The target is a bacterial ferritin, and the binder is a 94-residue minibinder.

Target sequence: MDAQEVCYTREGAISKAIEMETESFSTYQKAYQQIKERRARELAKELALDELEHKYTLEKAFFEETVALHDSGDKEGPTMKLSMLLEDKPLGPNATDQDLMIHSIHEEKRAVDFYKAMATQCVGAPMEAMFKRLSKDEESHLARLETLYEDIYMKDM
Starting binder sequence: GEKTVSKEEVGRAIRRFLRELAKEEADDPELVAFVEAILAKLEKGLAALESGEMTEEEFDDVMFDLKVKAGENSDVYYKMKEALAAVEAEVAAQ

Modelled complex:
């Protein structure tokens, strides 16, 4: 059975994941540098560091074929599908804190979907477990972003 | 042990780690340049923190920027995390 006809190879899946984590890291780094609202700025900092840990975990899995992330199994998974309600705009030099949070919500939704697809479609036991755990971690990120977005931008409308 | 490390202790541990890493990897000038760029940022921030010219919040920003830069090379990032863990274990053992 040739896994490449259905999905990424093992190396391809990990390489794509690393690319995605690197992009997410860059977004959170920029958000931390630009966001003025303190709670959002601190969340961006936390999420940037979490994405570095994901990148590191994927790189070790690529070279050592071991280890998966553990997620707390938090029940605070996405409860508000904000990516369906909020339009993601290209980030220009005048992006507001709100624009950056919306973009981050969309990036996290894409990450959740990617890792779910990888976990269900085309990897062996160690890789499947790793992608499942990464998907759950990204769901936690998404839930945290959505909760904070609602608190900052939607509560007093 | 049960004590947490101060921000100055963290900074000094990372400085020590980076200096040793640059020495150990002297055969790799690209890696040395990478490590020395991180070290330069740290030394400026640590000096300002120790003199009182920089707040702890400002030093947290310096440390975040260092971690970001180190993350461009996963081996450096991993080794730096191990060095920090060793410092925390040493303090806890007092």
């Amino acid at each position: 059975m040739d896994a490449q006809e259905v999905c990424y190879t093992r190396e391809g899946a990990i390489s794509k994941a690393i690319e995605m984590e690197t992009e997410s890291f860059s977004t959170y780094q920029k958000a931390y540098q630009q966001i003025k609202e303190r709670r959002a700025r601190e969340l961006a900092k936390e999420l940037a560091l979490d994405e570095l840990e994901h990148k590191y975990t994927l790189e070790k899995a690529f070279f050592e074929e071991t280890v998966a992330l553990h997620d707390s199994g938090d029940k605070e998974g996405p409860t508000m599908k904000l990516s369906m309600l909020l339009e993601d705009k290209p980030l220009g030099p005048n992006a507001t804190d709100q624009d950056l949070m919306i973009h981050s919500i969309h990036e996290e939704k894409r990450a959740v979907d990617f890792y779910k697809a990888m976990a269900t479609q085309c990897v062996g036991a160690p890789m499947e477990a790793m992608f499942k755990r990464l998907s759950k971690d990204e769901e936690s990120h998404l839930a945290r972003l959505e909760t904070l977005y609602e608190d900052i931008y939607m509560k007093d409308m | 042990g049960e004590k947490t490390v101060s921000k100055e202790e963290v900074g000094r541990a990372i400085r020590r780690f980076l200096r040793e890493l640059a020495k150990e990897e002297a055969d790799d000038p690209e890696l040395v340049a990478f490590v020395e760029a991180i070290l330069a940022k740290l030394e400026k921030g640590l000096a300002a923190l120790e003199s009182g010219e920089m707040t702890e919040e400002e030093f947290d920003d310096v440390m975040f920027d260092l971690k970001v830069k180190a993350g461009e090379n996963s081996d450096v990032y991993y080794k730096m995390k191990e060095a920090l863990a060793a410092v925390e274990a040493e303090v806890a053992a007092q």

Every statement about binding here was inferred from computed structures; nothing was measured in a laboratory.

## Step 1: Phe64Ile

The interaction between the target and the Phe64Ile variant was predicted to be essentially unaffected, so Phe64 stayed. This residue sits on the binder's third helix, where its ring packed against the target's Tyr32, Lys45, Ala48 and Leu49. Isoleucine kept only Lys45 and Leu49. Nearby, the binder's Asp65 picked up a hydrogen bond to Tyr32 while Asp61 lost its own. That trade may be why the smaller side chain cost so little.

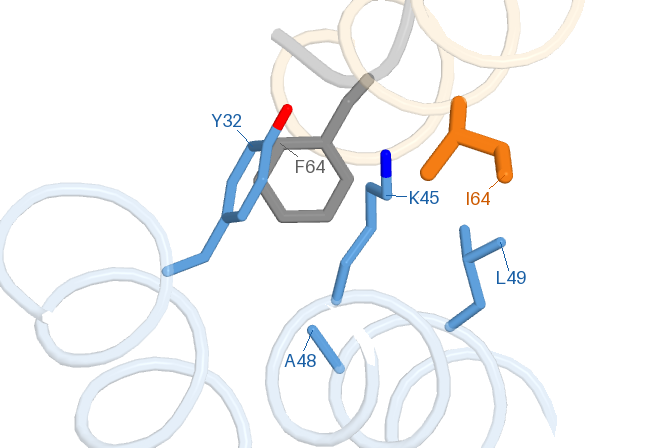
Phe64Ile, with the old side chain in gray, the new one in orange and the target's Tyr32, Lys45, Ala48 and Leu49 in blue. Dashes in these pictures mark polar contacts in a single prediction; the description keeps to bonds found in a majority of the models.

## Step 2: Val68Asn/Tyr78Phe

The Val68Asn/Tyr78Phe variant probably binds the target worse, by the model's estimate, and neither swap was kept. Val68, one helical turn after Phe64, had been touching the target's Phe25 and Gln29. Tyr78, on the fourth helix, had been resting on Tyr56. The model did not settle on a placement for the variant, so its new contacts can't be read. Asparagine is polar and suits a greasy neighbor like Phe25 poorly, which may have contributed, but the two swaps can't be separated.

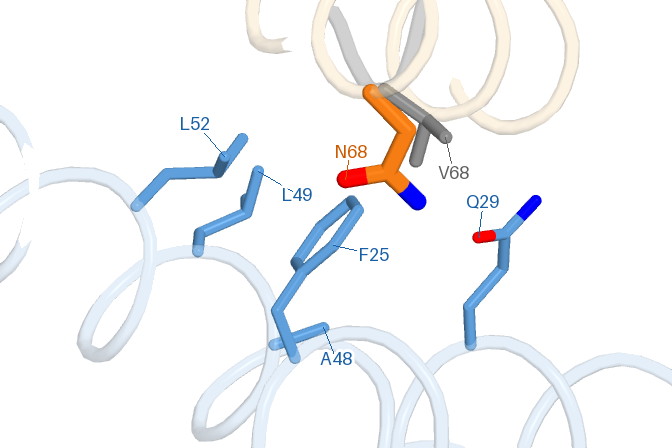
Val68Asn, laid onto the earlier design's pose, near the target's Phe25, Gln29, Ala48, Leu49 and Leu52.

## Step 3: Lys81Ile

Checked in silico, Lys81Ile looked like a wash, and the lysine stayed. Lys81 lies near the end of the fourth helix, where its positive charge formed a salt bridge with the target's Glu53. Isoleucine can't do that, and it made only slight contact with the same glutamate. Losing an ion pair without a predicted penalty suggests that this one contributed little to the starting design.

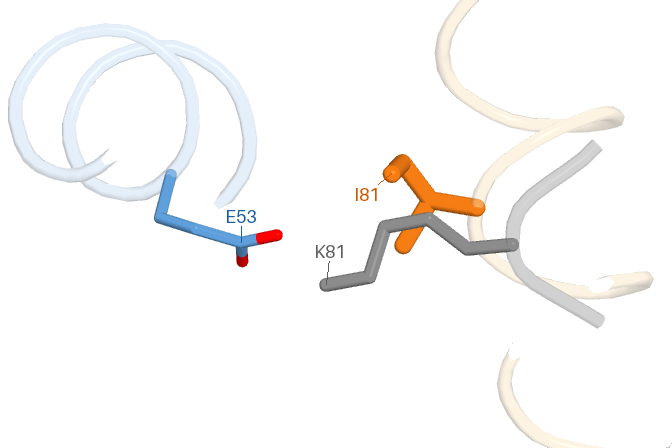
Lys81Ile beside the target's Glu53.

## Step 4: Asp61Ser/Gly71Pro

It was the Asp61Ser/Gly71Pro variant whose binding was assessed next, and that binding was predicted to be weaker than that of the running best. The design therefore went unchanged. Asp61, on the third helix, had paired its negative charge with the target's Arg41 and hydrogen-bonded to Tyr32. Gly71, farther along that helix, had used its backbone to hydrogen-bond to Lys55. No dependable pose came out for the variant. Serine carries no charge to offer Arg41, a likely cost, though proline's share is unknown.

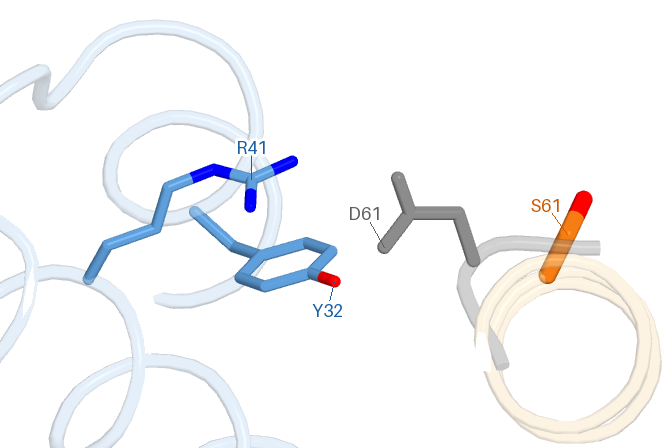
Asp61Ser, laid onto the earlier design's pose, near the target's Tyr32 and Arg41.

## Step 5: Asp61Tyr/Phe64Trp

Scoring of Asp61Tyr/Phe64Trp against the target placed it below the running best, as a prediction, and both original residues remained. The pair put two bulky aromatics on the same face of the third helix. One replaced the acid that had paired with the target's Arg41; the other replaced the phenylalanine packed among Tyr32, Lys45, Ala48 and Leu49. The variant's pose was too uncertain to show what replaced those contacts. Loss of the negative charge beside Arg41 is again a plausible factor, but the tryptophan may matter just as much.

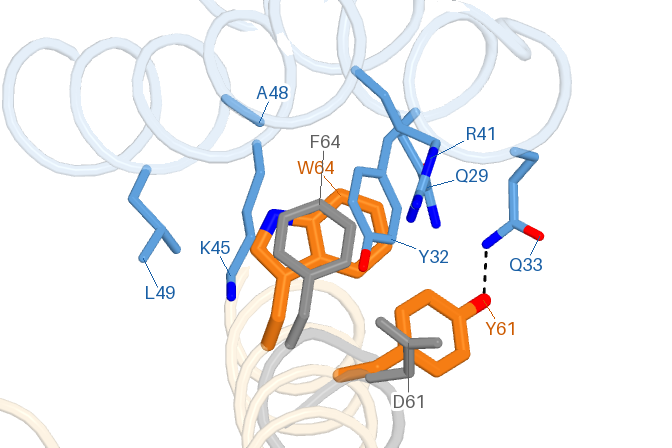
Asp61Tyr and Phe64Trp near the target's Gln29, Tyr32, Gln33, Arg41, Lys45, Ala48 and Leu49.

## Step 6: Asp61His/Val68Ser/Tyr78Arg

The interaction between the target and the Asp61His/Val68Ser/Tyr78Arg variant was predicted to suffer, so none of the three swaps carried forward. Together they touched three separate contacts: Asp61 with Arg41 and Tyr32, Val68 with Phe25 and Gln29, and Tyr78 with Tyr56. The model could not place the variant reliably. Histidine lacks aspartate's negative charge and serine is smaller and more polar than valine, so either could have hurt. Nothing here tells them apart from the arginine.

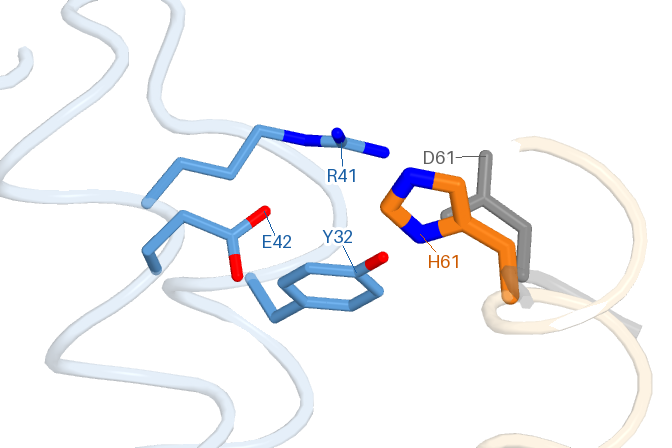
Asp61His, laid onto the earlier design's pose, near the target's Tyr32, Arg41 and Glu42.

## Step 7: Gly71Leu

The Gly71Leu variant binds the target better, probably, according to the prediction, and Leu71 became part of the running best. The glycine had offered only a backbone hydrogen bond to the target's Lys55. Leucine instead packed against Leu52, and the binder shifted in its modelled pose. Some contacts were lost in the move, including Ser74's hydrogen bond to Glu59, while Tyr77 moved from Leu52 to Glu53. A greasy side chain meeting a greasy target residue is the likeliest source of the gain.

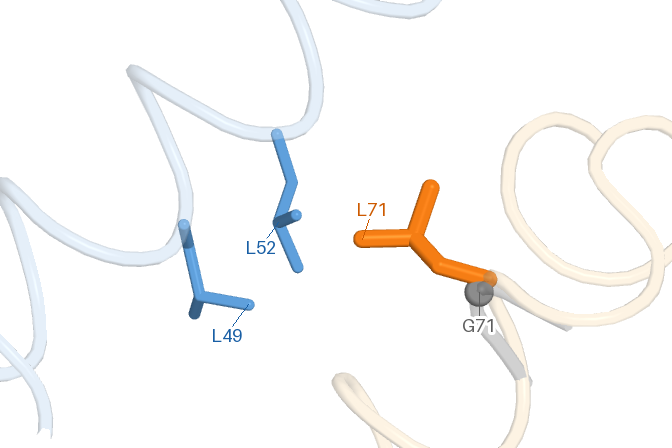
Gly71Leu near the target's Leu49 and Leu52, with the old binder laid onto the new pose.

## Step 8: Glu57Trp/Val68Leu/Tyr77His

Checked in silico, Glu57Trp/Val68Leu/Tyr77His looked like a wash, and the running best stood. Glu57, at the early end of the interface on the third helix, had packed against the target's Arg38; tryptophan held no lasting contact. Leu68 did more than Val68, which by now only grazed Leu49: it reached both Phe25 and Leu49. His77 kept the hydrogen bond and packing that Tyr77 had made with Glu53. A gain at 68 may have offset a loss at 57, but that is a guess.

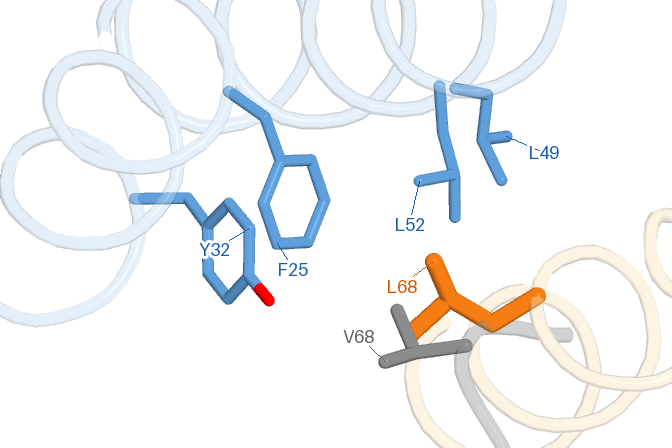
Val68Leu near the target's Phe25, Tyr32, Leu49 and Leu52.

## Step 9: Asp61Ser/Phe64Leu

It was the Asp61Ser/Phe64Leu variant whose binding was assessed here, and that binding was predicted to be far weaker than that of the running best. Asp61 and Phe64 both stayed. In the current pose, Asp61 formed salt bridges with two target residues, Arg41 and Lys45, and Phe64 still packed on Tyr32, Lys45, Ala48 and Leu49. The variant had no trustworthy pose. Serine gives up the charge facing two positive residues, a probable part of the damage, though the leucine could share the blame.

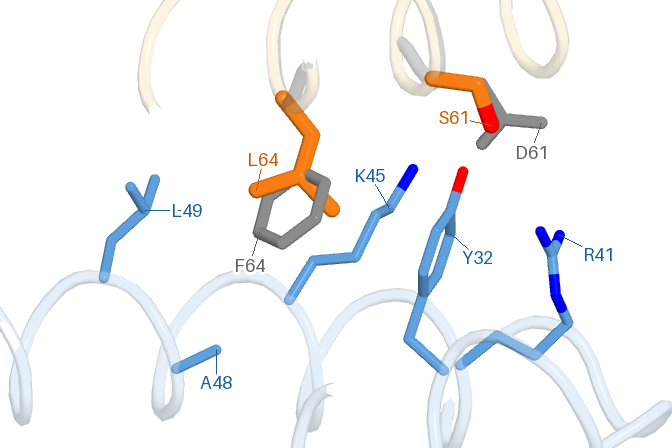
Asp61Ser and Phe64Leu, laid onto the earlier design's pose, near the target's Tyr32, Arg41, Lys45, Ala48 and Leu49.

## Step 10: Val68Thr/Leu71Ala

Scoring of Val68Thr/Leu71Ala against the target placed it level with the running best, as far as the prediction can tell, and neither swap was adopted. Thr68 packed on the target's Phe25, where Val68 had only brushed Leu49. Ala71, though much smaller than leucine, still touched Leu52. The pose shifted again, Tyr77 lost its packing on Glu53, and the binder's Glu57 came close to the target's Glu42, which is also negative. These mixed changes fit a level result without explaining it.

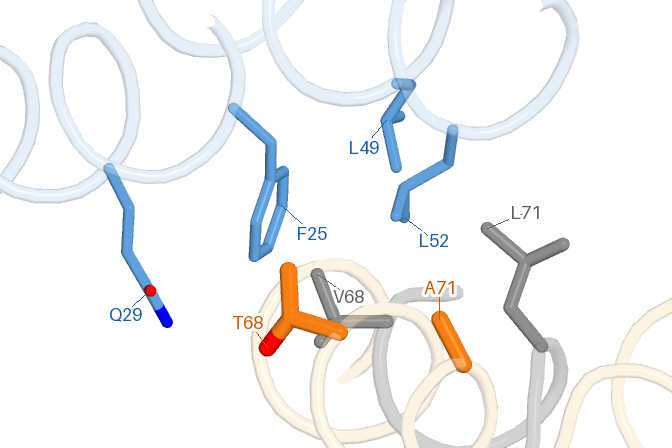
Val68Thr and Leu71Ala near the target's Phe25, Gln29, Leu49 and Leu52.

## Step 11: Asp60Ser/Leu71Trp/Lys81Thr

The interaction between the target and the Asp60Ser/Leu71Trp/Lys81Thr variant was predicted to be about unaffected, so all three original residues remained. Ser60 replaced an aspartate that had sat near the target's like-charged Glu42, and it hydrogen-bonded to Lys45. Trp71 covered Lys55 as well as Leu52. Against that, Thr81 dropped the salt bridge to Glu53, and Tyr77 lost both its hydrogen bond and its packing there. The larger surface at 71 may have been paid for by losses around Glu53.

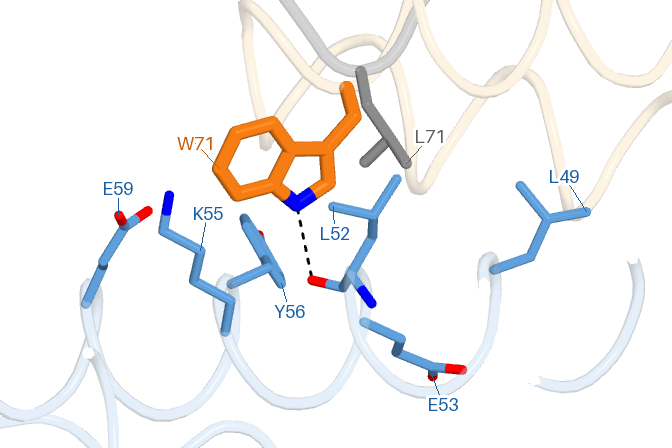
Leu71Trp near the target's Leu49, Leu52, Glu53, Lys55, Tyr56 and Glu59.

## Step 12: Glu57Gln/Phe64Tyr/Val68Ile

The Glu57Gln/Phe64Tyr/Val68Ile variant binds the target far better, probably, by the model's reckoning, and all three swaps joined the running best. Gln57 hydrogen-bonded to both Arg38 and Glu42 of the target. Tyr64 kept every packing contact of the phenylalanine and added packing and a hydrogen bond with Gln29. Ile68 packed on Phe25, Leu49 and Leu52, where valine had done little. All three sites gained contacts, so the improvement can't be pinned on any one of them from this step.

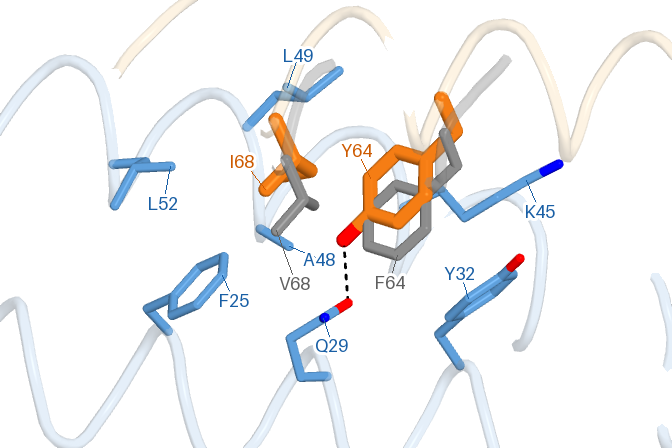
Phe64Tyr and Val68Ile near the target's Phe25, Gln29, Tyr32, Lys45, Ala48, Leu49 and Leu52.

## Step 13: Tyr77Phe

Checked in silico, Tyr77Phe looked like a severe binder downgrade, and Tyr77 stayed. This fourth-helix residue had both packed on the target's Glu53 and hydrogen-bonded to it. Phenylalanine has the same ring but no hydroxyl, and it kept the packing while losing the hydrogen bond. Because this swap was made alone, the prediction points fairly directly at that polar contact as the thing that mattered.

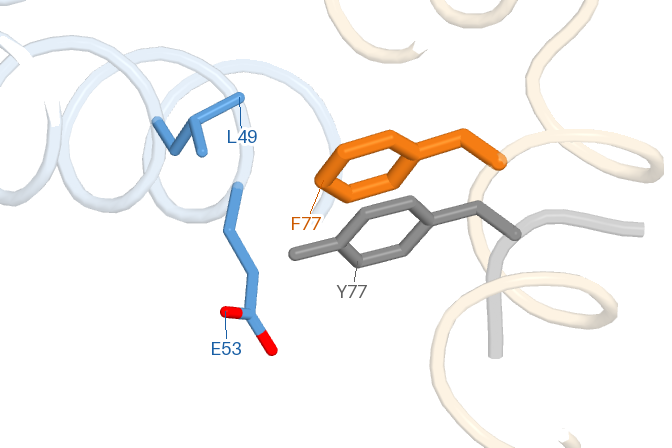
Tyr77Phe near the target's Leu49 and Glu53.

## Step 14: Leu42Ala/Leu71Ala

It was the Leu42Ala/Leu71Ala variant whose binding was assessed here, and that binding was predicted to be stronger than that of the running best. Both alanines were carried forward. Residue 42, on the second helix, had no steady contact with the target before or after. Ala71 only grazed Leu52, where leucine had packed on Leu52 and Glu53. Elsewhere, Asp65 gained a hydrogen bond to Tyr32 and Tyr77 packed on Leu49, while Gln57 lost its bond to Arg38. The contacts don't clearly explain the gain, and neither alanine can claim it.

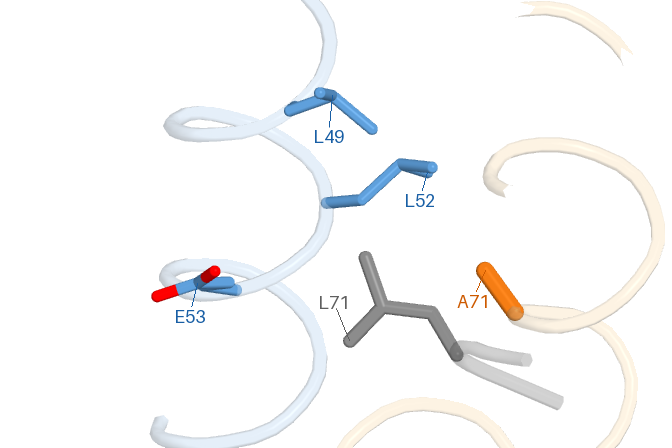
Leu71Ala near the target's Leu49, Leu52 and Glu53.

## Step 15: Tyr64Phe

Scoring of Tyr64Phe against the target placed it far below the running best, again as a prediction, and Tyr64 was retained. The swap removed just the hydroxyl. Phenylalanine still packed on Tyr32, Lys45, Ala48 and Leu49, but contact with Gln29, including the hydrogen bond, was gone. Asp65 also lost its hydrogen bond to Tyr32. With the greasy contacts largely intact, the missing polar ones are the likely reason for the drop.

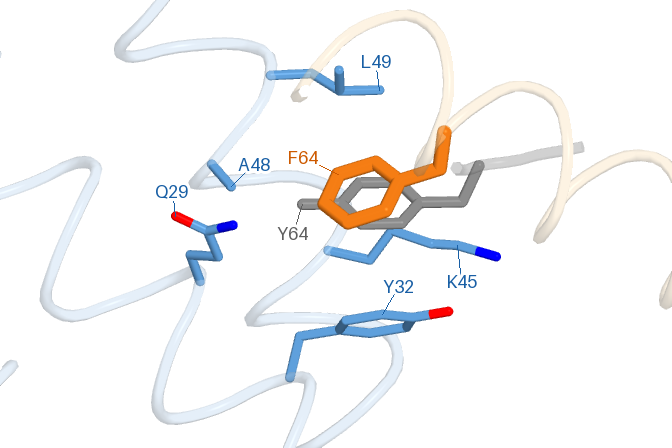
Tyr64Phe near the target's Gln29, Tyr32, Lys45, Ala48 and Leu49.

## Step 16: Ile68Thr

The interaction between the target and the Ile68Thr variant was predicted to suffer, and Ile68 stayed. Isoleucine had packed on the target's Phe25 and Leu49; threonine, smaller and more polar, held only Phe25. Tyr77 also lost its packing on Leu49 and Glu53. A few contacts appeared elsewhere, such as Ser74's hydrogen bond to Glu59, but they evidently did not compensate. Reduced greasy contact with Leu49 is the simplest explanation.

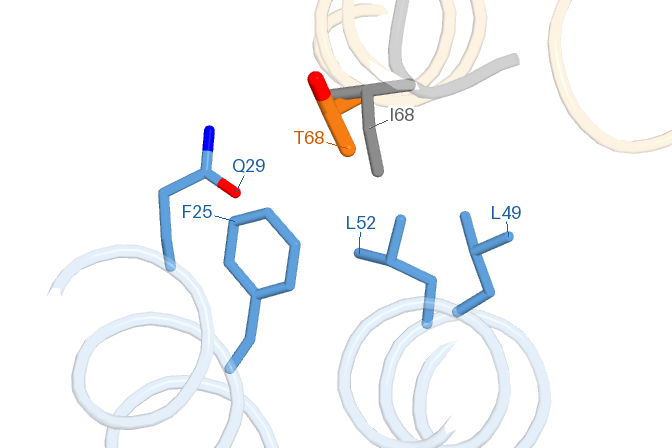
Ile68Thr near the target's Phe25, Gln29, Leu49 and Leu52.

## Step 17: Tyr64Phe/Asp75Glu/Tyr77Phe

The Tyr64Phe/Asp75Glu/Tyr77Phe variant binds the target far worse, probably, in the model's view, and none of it was kept. Two hydroxyls went at once, and with them the hydrogen bonds to the target's Gln29 and Glu53. Both phenylalanines still packed well. Glu75, on the fourth helix, gained a hydrogen bond to Tyr56 that aspartate had not made, without rescuing the design. The result agrees with the two tyrosine swaps tried singly.

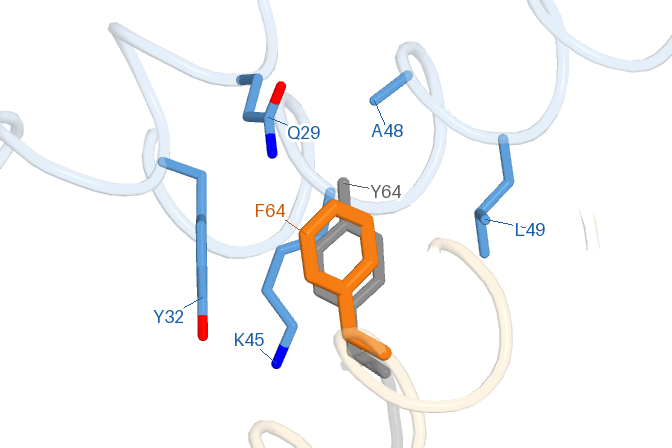
Tyr64Phe near the target's Gln29, Tyr32, Lys45, Ala48 and Leu49.

## Step 18: Lys7Pro/Tyr64Phe/Lys81Met

Checked in silico, Lys7Pro/Tyr64Phe/Lys81Met looked like a steep binder downgrade, and the running best was left as it was. Residue 7, on the first helix, touched nothing on the target in either form. Phe64 again lost Gln29, and Met81 gave up the salt bridge to Glu53. Tyr64Phe had been just as damaging alone, so it probably accounts for much of this result; the other two swaps remain unjudged.

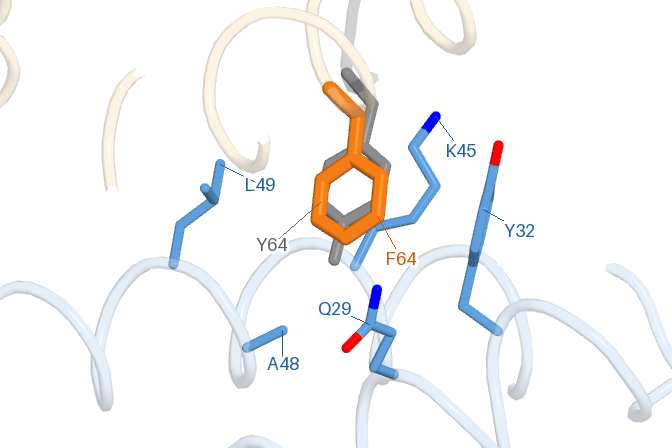
Tyr64Phe near the target's Gln29, Tyr32, Lys45, Ala48 and Leu49.

## What this target wants from a binder

The best design overall was the one reached at step 14, predicted to bind far better than the start. It carries Leu42Ala, Glu57Gln, Phe64Tyr, Val68Ile and Gly71Ala.

Final binder sequence: GEKTVSKEEVGRAIRRFLRELAKEEADDPELVAFVEAILAKAEKGLAALESGEMTEQEFDDVMYDLKIKAAENSDVYYKMKEALAAVEAEVAAQ

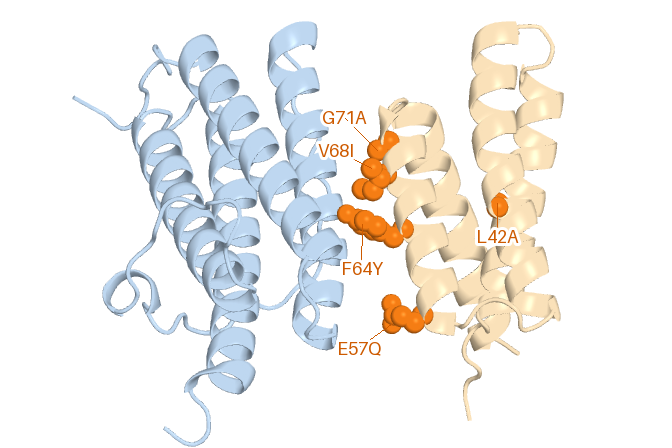
The whole final complex, with the target in pale blue, the binder in pale orange and the side chains that differ from the start as orange spheres.

The predictions favor a third helix that mixes greasy and polar contacts. At 64, they favor tyrosine, which packs around Tyr32, Lys45 and Leu49 and hydrogen-bonds to Gln29. At 68, they favor a greasy side chain, with isoleucine facing Phe25 and Leu49; threonine was worse there when tested alone in the later design.

At 61, aspartate suits the positive Arg41 and Lys45. Every replacement did worse, though always alongside other swaps. On the fourth helix, Tyr77 should keep its hydrogen bond to Glu53. Tyr78 is best left alone, on thinner evidence, since its replacements failed only in company.

Other positions are less settled. Gln57 arrived with two other swaps. At 71, leucine beat glycine, and alanine later did well together with Leu42Ala, while tryptophan brought no clear gain in company. Lys81 can pair with Glu53, yet two of its replacements came out level.

What to avoid, on these predictions, is trimming the hydroxyl from Tyr64 or Tyr77, putting a polar residue at 68, or removing the negative charge at 61.